# Tuning a minibinder against a Brevundimonas recombinase family protein

Target, a Brevundimonas recombinase family protein (possibly one domain of it): MSDKKPKRACIYAYTAQTCSPEVDKQVLACRAVALANDFAIEKTEIDGGRSGPNMIGRDGLARVLQAAEAGEFDTLIIKSLDRLGRDANVSASILVRLQMYRIQLVTADAGVISLEDAAVRMVEGAGALQRQARQ

Starting 70-residue minibinder: QKKLKKKFKKFISYFGLSLAKLKKKGKKSPITKFLIRILKRLIKVVKKSKGDGYAIEAAMKFYEILLSLL

The predicted pose of the binder on its target:
Amino acid sequence: MSDKKPKRACIYAYTAQTCSPEVDKQVLACRAVALANDFAIEKTEIDGGRSGPNMIGRDGLARVLQAAEAGEFDTLIIKSLDRLGRDANVSASILVRLQMYRIQLVTADAGVISLEDAAVRMVEGAGALQRQARQ
Amino acid sequence: QKKLKKKFKKFISYFGLSLAKLKKKGKKSPITKFLIRILKRLIKVVKKSKGDGYAIEAAMKFYEILLSLL
């Protein structure tokens, strides 16, 4: 195993759908990544997939960012980049904050990814979706 | 096709001016260094696309949003 002090990870899962078990699948995938890399899971936050009156949407993400600012973890694990949102304003804001707090980004589908690579993939994905929609 | 080439030329010109402004600040701020790294990567994306208008539009939108957060 690693000779180094384990990275302290936060898992974030998100779905726009109410009453959906999809976030449980995301958490399981992220936990598997943490195990494979010997990350210590310090926090798990979830938005969406719940029944009830939570209409604000992303209180879990706010708690993730607050914990990052406080230095409570150094690694963020998400299933895939689109879990940060399809809105460029939201995803770009998150990337800037992760950089400010020196948080490493890990996706379950691609592993460790630099914040620069994440931005590029988000731009490439947006272009591909626009091309498809033209059809 | 004329629109896509015109947008590409505008992007390169706009980016060059923005990069010069950011380099003037960049040695003093980690967030500015991060934005410079992203800007350089976005130029490579646009160049690889050979003027694909969808790639150009996505890159310009993302860049403008990142700048607005400063």
């Amino acid at each position: 195993m690693s000779d180094k002090k384990p990275k302290r990870a936060c898992i974030y899962a998100y779905t726009a759908q109410t009453c959906s078990p999809e976030v449980d699948k995301q958490v399981l995938a992220c936990r598997a990544v943490a195990l494979a890399n010997d990350f210590a899971i310090e926090k798990t936050e979830i938005d969406g997939g719940r029944s009830g009156p939570n209409m604000i949407g992303r209180d879990g993400l706010a708690r993730v960012l607050q914990a990052a600012e406080a230095g409570e973890f150094d690694t963020l694990i998400i299933k895939s980049l689109d879990r940060l949102g399809r809105d460029a304003n939201v995803s770009a804001s998150i990337l800037v904050r992760l950089q400010m707090y020196r948080i490493q980004l890990v996706t379950a589908d691609a592993g460790v990814i630099s914040l620069e690579d994440a931005a590029v993939r988000m731009v490439e994905g947006a272009g591909a979706l626009q091309r498809q929609a033209r059809q | 096709q004329k629109k896509l080439k015109k947008k590409f030329k505008k992007f390169i010109s706009y980016f060059g001016l923005s990069l010069a402004k950011l380099k003037k600040k960049g040695k003093k701020s980690p967030i500015t260094k991060f934005l410079i790294r992203i800007l350089k990567r976005l130029i490579k994306v646009v160049k690889k696309s050979k003027g694909d208008g969808y790639a150009i539009e996505a890159a310009m939108k993302f860049y403008e949003i990142l700048l607005s957060l400063l």

The site is a mostly helical face of the target, running from A88 to R134. Binder helix 2 lies along target Q99, M100 and L115 to V123. Helix 3 spans a hydrophobic patch around target A92, L95, A119, M122 and V123, and reaches the polar end at Q130, R131 and R134. Every residue numbered 70 or below here is the binder's, and every higher one is the target's.

All structures and verdicts come from computation, with no affinity actually measured. Each step is compared with the template, the best design up to that point.

## Helix 3 and the salt bridges of helix 2

Step 1 swaps A to G at position 58, where the alanine rests against target V123 and A126. Predicted binding goes down, so the template stays. G58 only grazes V123, and F34 loses touch with target V96. The methyl probably fills a useful space, and glycine also tends to weaken a helix.

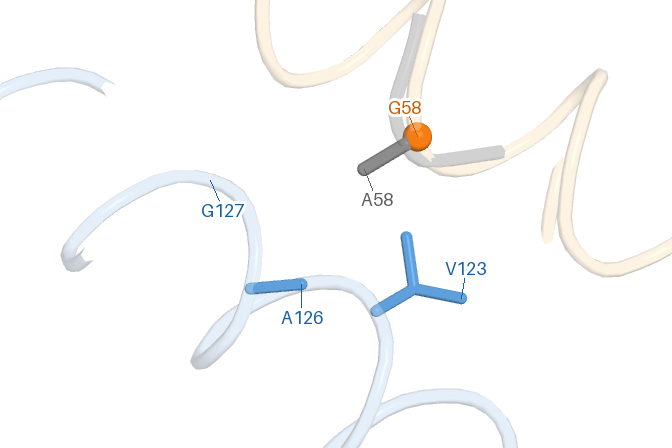
A to G at position 58 near target V123, A126 and G127, with the old side chain gray, the new one orange and target residues blue. Each close-up shows one of several predicted models, with close polar atoms joined by dashes; the discussion ignores those that don't recur across predictions.

Step 2 makes three swaps: R to L at position 37, Y to D at 54 and F to N at 62. R37 forms a salt bridge with target E116, Y54 lies along G127, Q130, R131 and R134, and F62 covers the hydrophobic patch. The change seems to hurt predicted binding badly and is discarded. No reliable pose emerges. A polar asparagine in that greasy patch is a plausible culprit, though the swaps are not tested separately.

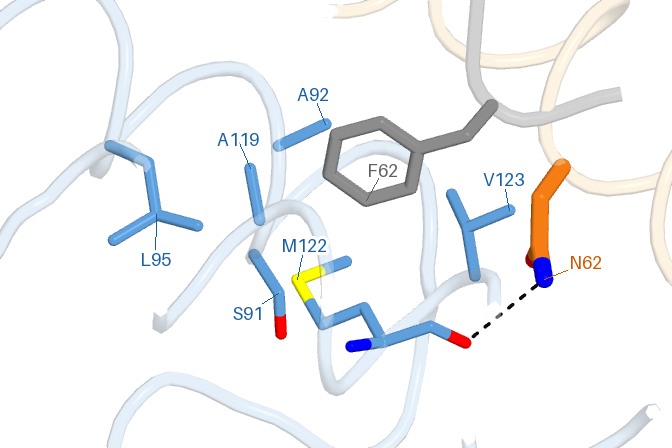
F to N at position 62, with target A92, L95, A119, M122 and V123.

Step 3 swaps R to S at position 41, where the arginine pairs with target D117 and leans on V120. No effect on affinity is expected, and the template is unchanged. S41 hardly reaches V120, while V45 picks up target E124. The salt bridge looks dispensable, perhaps because water competes well for such charges.

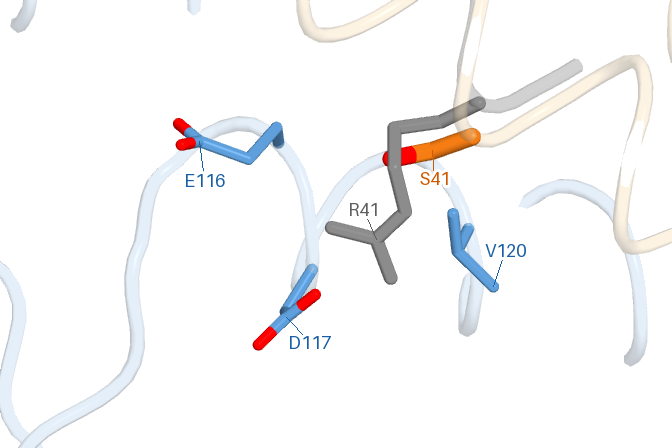
R to S at position 41, with target E116, D117 and V120.

Step 4 swaps I to A at position 65, which sits against target A88, N89 and A92. This variant is a keeper, predicted to bind better, and becomes the template. A65 retains A88 and N89, and F62 now also reaches A88 and S91. The smaller side chain may let helix 3 settle closer.

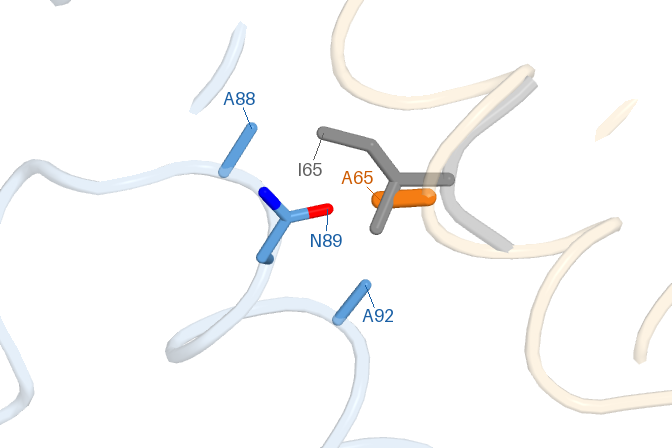
I to A at position 65, with target A88, N89 and A92.

Step 5 swaps R to N at position 37, the partner of target E116. The binder ends up with about the same predicted binding, so R37 stays. N37 merely brushes E116, suggesting that this ion pair also contributes little.

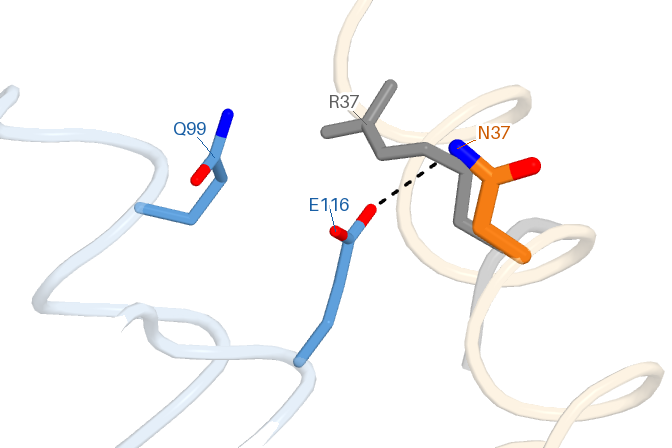
R to N at position 37, with target Q99 and E116.

## The hydrophobic middle and the polar end

Step 6 swaps L to W at position 42, where the leucine touches target V123. This binder underperforms the template in the prediction and is set aside. W42 reaches A119, V120 and V123, but three contacts disappear elsewhere: F34 with V96, V45 with V120 and F62 with L95. The bulky indole probably gains its own contacts at its neighbours' expense.

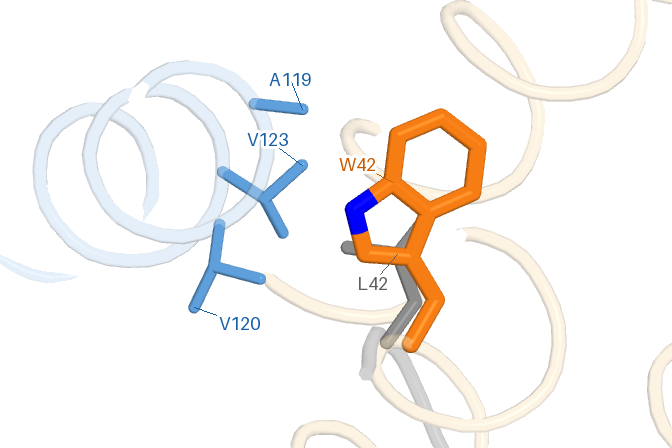
L to W at position 42, with target A119, V120 and V123.

Step 7 swaps Y to Q at position 54, F to V at 62 and L to H at 69. Y54 covers the polar end, F62 fills the central patch, and L69 meets target A92, S93 and V96. Predicted binding falls steeply, and the template stands. Q54 keeps only Q130, V62 only V123, and H69 loses A92. Packing thins along the whole helix, which likely explains the fall, though no single swap can be blamed.

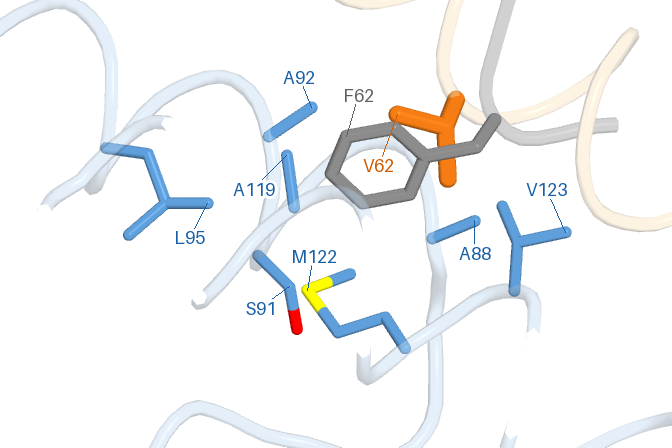
F to V at position 62, with target A88, A92, L95, A119, M122 and V123.

Step 8 swaps S to A at position 18, Y to D at 54 and A to L at 55. S18 has no steady target contact, Y54 lies along G127, Q130, R131 and R134, and A55 just grazes R131. The change seems to help predicted binding, and all three swaps enter the template.

D54 forms a salt bridge with target R134 and a hydrogen bond with Q130, to which E57 now also bonds. L55 adds packing against V123 and E124, while A18 stays off the interface. An acid beside two arginines and a longer hydrophobe beside V123 both make chemical sense, but the credit is shared. D54 also appears in step 2, so that loss may owe more to the other swaps there.

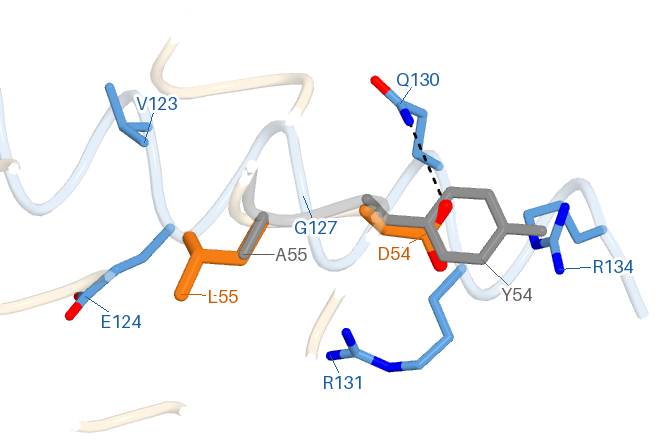
Y to D at position 54 and A to L at 55, with target V123, E124, Q130, R131 and R134.

## The binder's scaffold and the central patch

Step 9 swaps K to A at position 27, a loop residue with no lasting target contact. No effect on affinity is expected, and K27 stays. The alanine does not engage the target either.

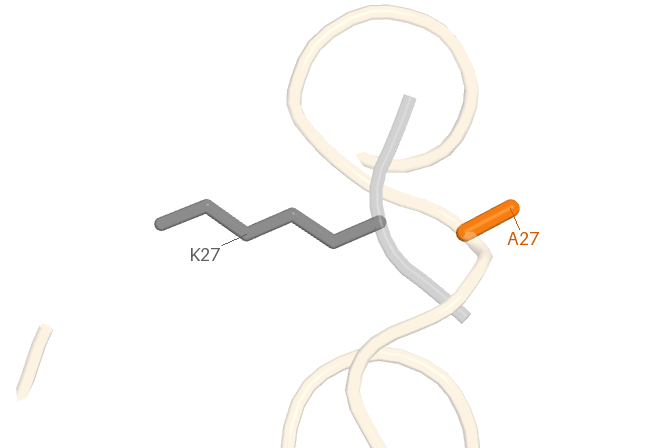
K to A at position 27, with the old binder laid onto the new pose and no target residue close enough to draw.

Step 10 swaps T to I at position 32, L to V at 35, F to M at 62 and L to T at 67. T32 and L67 make no steady target contact, L35 brushes V96, and F62 touches A88, S91, A92, A119 and V123. The variant is a keeper, with better predicted binding, and all four swaps carry forward.

M62 touches just A92 and V123, the other three new residues make no steady contact, and A58 gains V123. These contacts do not explain the gain. Flexible methionine is at least compatible with the patch, and the other swaps might alter the binder's own packing.

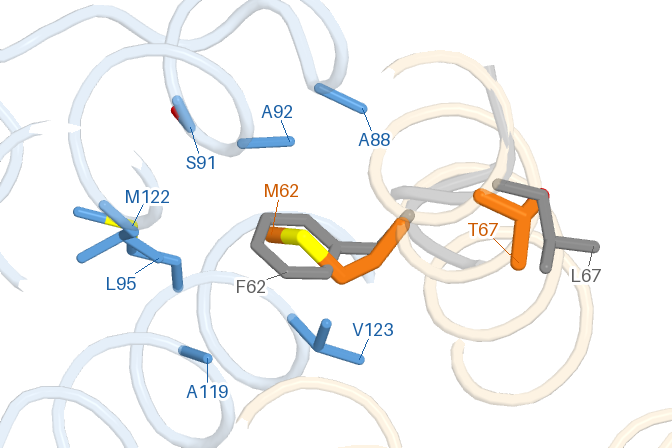
F to M at position 62 and L to T at 67, with target A88, A92, L95, A119 and V123.

Step 11 swaps L to I at position 19, a helix 1 residue that does not engage the target. The binder ends up binding better in the model and becomes the template. I19 makes no steady target contact either, so any benefit is presumably indirect.

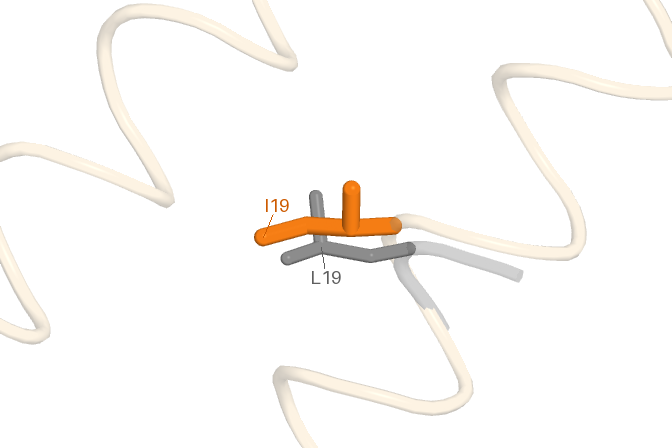
L to I at position 19, with no target residue close enough to draw.

Step 12 swaps V to F at position 45, D to I at 54 and A to G at 58. V45 touches target E124, D54 pairs with R134, and A58 rests on V123 and A126. This binder matches the template in predicted binding and is not adopted.

F45 adds V120, and I54 packs along the polar end without a salt bridge. G58 barely reaches V123, and L55 loses V123 and E124. Since glycine alone is unfavorable in step 1, gains and losses may cancel here. Evidently an acid at 54 is not essential.

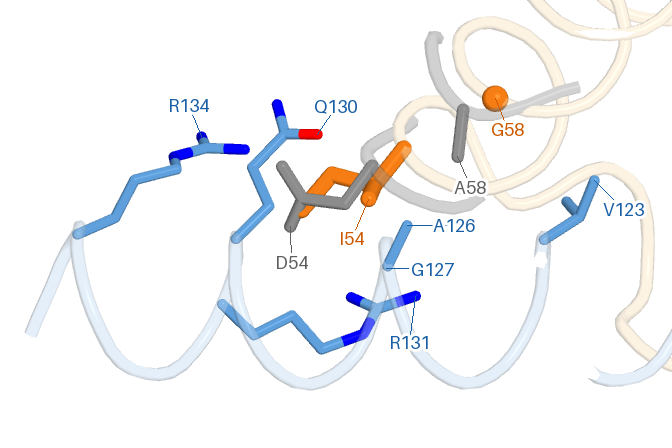
D to I at position 54 and A to G at 58, with target V123, A126, Q130, R131 and R134.

Step 13 swaps K to R at position 5, on helix 1 and out of steady contact with the target. Predicted binding is flat, so K5 stays. R5 keeps the positive charge and likewise finds no target partner.

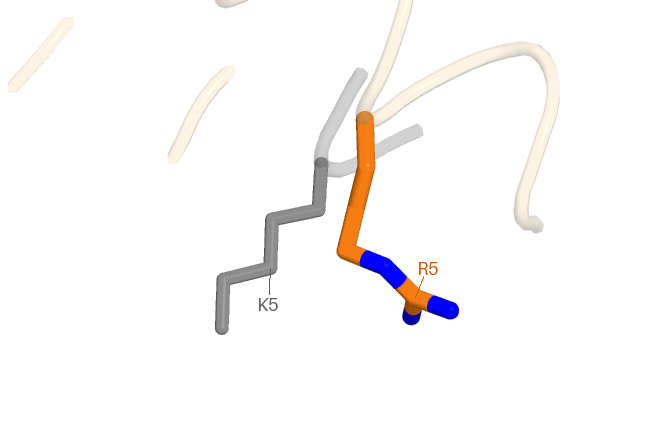
K to R at position 5, with no target residue close enough to draw.

## Across both binding helices

Step 14 swaps R to W at position 41, the partner of target D117. The change seems to do nothing for predicted binding and is not kept. W41 lies against E116, D117 and V120. With serine also tolerated, this position appears indifferent to both size and charge.

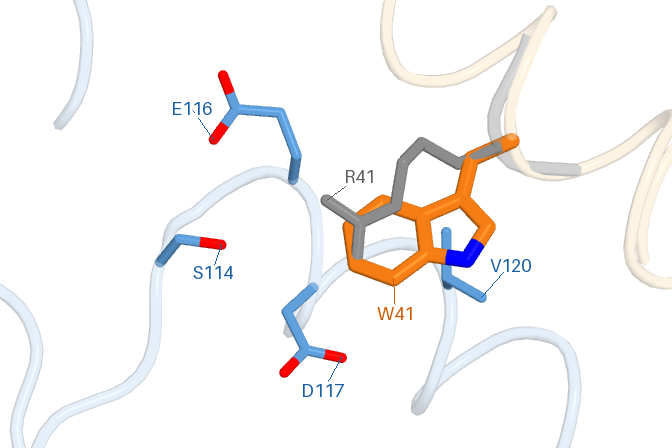
R to W at position 41, with target S114, E116, D117 and V120.

Step 15 swaps I to L at position 31, L to I at 55, M to Y at 62 and A to Y at 65. I31 touches target Q99 and M100, L55 touches V123 and E124, M62 touches A92 and V123, and A65 touches A88 and N89. The expected effect on affinity is strongly detrimental, and the template holds.

L31 trades Q99 for V96, I55 loses V123, Y62 spreads across the patch, and Y65 reaches only what alanine does. Crowding at 65 would fit step 4, and burying a hydroxyl at 62 could be costly, but neither is isolated.

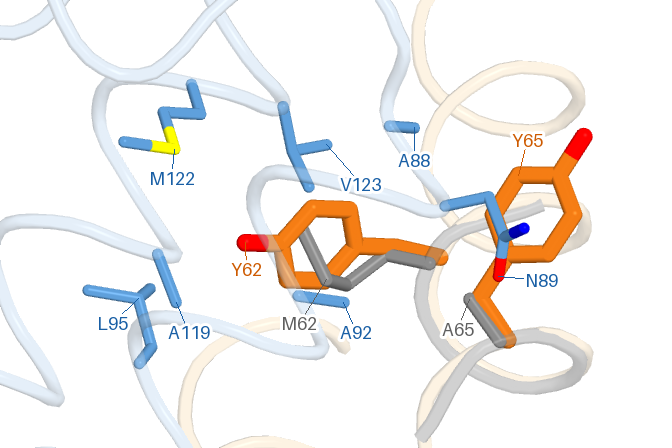
M to Y at position 62 and A to Y at 65, with target A88, N89, A92, M122 and V123.

Step 16 swaps I to Q at position 38, D to E at 52, D to N at 54 and A to Q at 59. I38 sits against target E116 and A119, D52 and D54 pair with R131 and R134, and A59 grazes V123. This variant is one to drop, predicted to bind far worse. The model cannot place it with confidence. Two polar glutamines facing largely hydrophobic surface are reasonable suspects, alongside the altered acids.

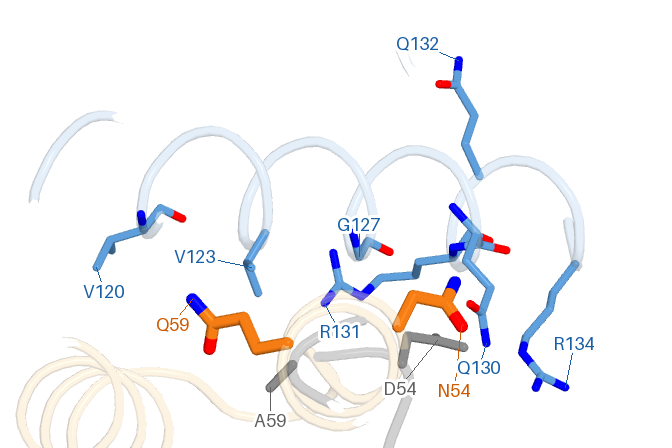
D to N at position 54 and A to Q at 59, laid onto the earlier design's pose, with target V123, Q130, R131 and R134.

Step 17 swaps L to R at position 42, D to E at 54 and L to I at 69. L42 touches target V120 and V123, D54 spans G127 to R134, and L69 meets A92, S93 and V96. The binder ends up with much weaker predicted binding and is discarded.

The pose shifts. R42 keeps only V123, E54 keeps only R134, I69 loses A92, and the salt bridges of R41 and D52 break. A long, charged side chain beside two valines may drive the shift, though all three swaps could contribute.

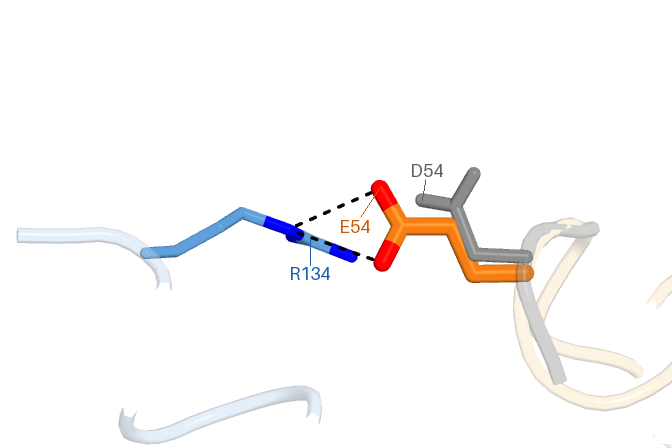
D to E at position 54 beside target R134, with the old binder laid onto the new pose.

Step 18 swaps L to A at position 66, which rests on target A92. This binder underperforms the template in the model, so L66 stays. A66 only skims A92 and V96. Some contacts appear elsewhere, but A65 loses A88, L69 loses A92 and F34 loses L95. The leucine probably supplies bulk that supports the surrounding packing.

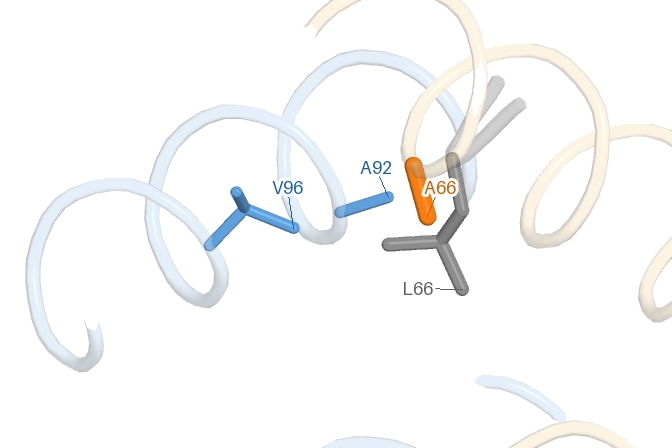
L to A at position 66, with target A92 and V96.

Step 19 swaps R to K at position 37, which pairs with target E116. Predicted binding is flat, and R37 remains. K37 touches E116 without a salt bridge, agreeing with step 5 that the pair is optional.

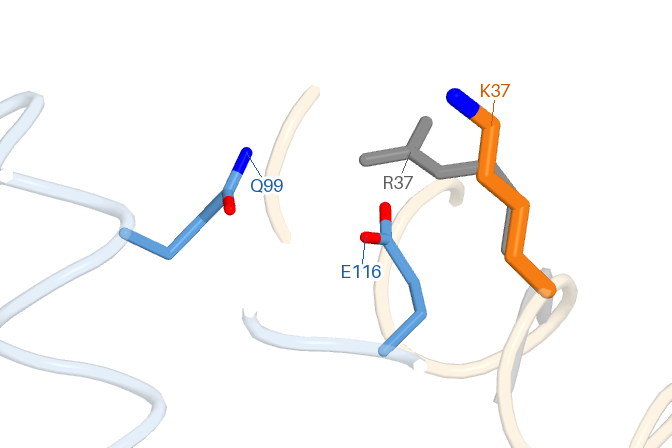
R to K at position 37, with target Q99 and E116.

## The whole interface

The best design is the template from step 11, carrying the swaps of steps 4, 8, 10 and 11. Its modelled interface is confident, and it is predicted to bind far better than the start.

Final sequence: QKKLKKKFKKFISYFGLAIAKLKKKGKKSPIIKFVIRILKRLIKVVKKSKGDGDLIEAAMKMYEALTSLL

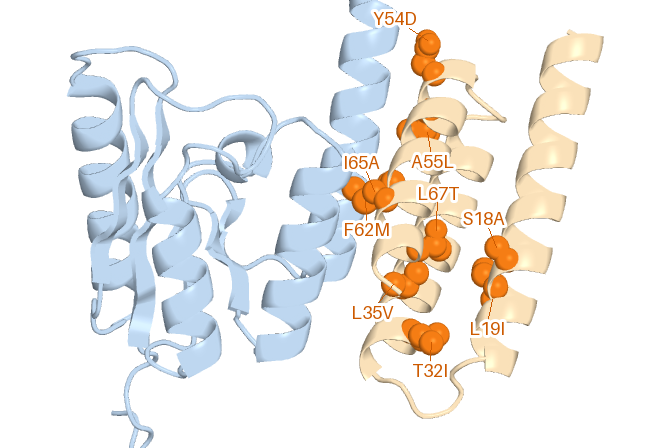
The final complex, with the target pale blue, the binder pale orange and side chains that differ from the start as orange spheres.

The predictions favor a fitted hydrophobic strip over target A92, V96, A119 and V123. Single swaps support leucine over tryptophan at binder position 42, leucine over alanine at 66, alanine over glycine at 58, and alanine over isoleucine at 65. Phenylalanine or methionine suits 62, while asparagine, valine and tyrosine appear there only in much poorer combinations. I31, F34, I38, L55 and L69 complete the strip, though none is tested alone.

At the polar end, the favored design sets D52 and D54 against target R131 and R134, with E57 bonding to Q130, although isoleucine at 54 is tolerated in one combination. Positions 37 and 41 are permissive despite their salt bridges. The predictions argue against bulk at 42 and 65, against trimming 58 or 66 and, less certainly, against polar or charged side chains within the hydrophobic strip.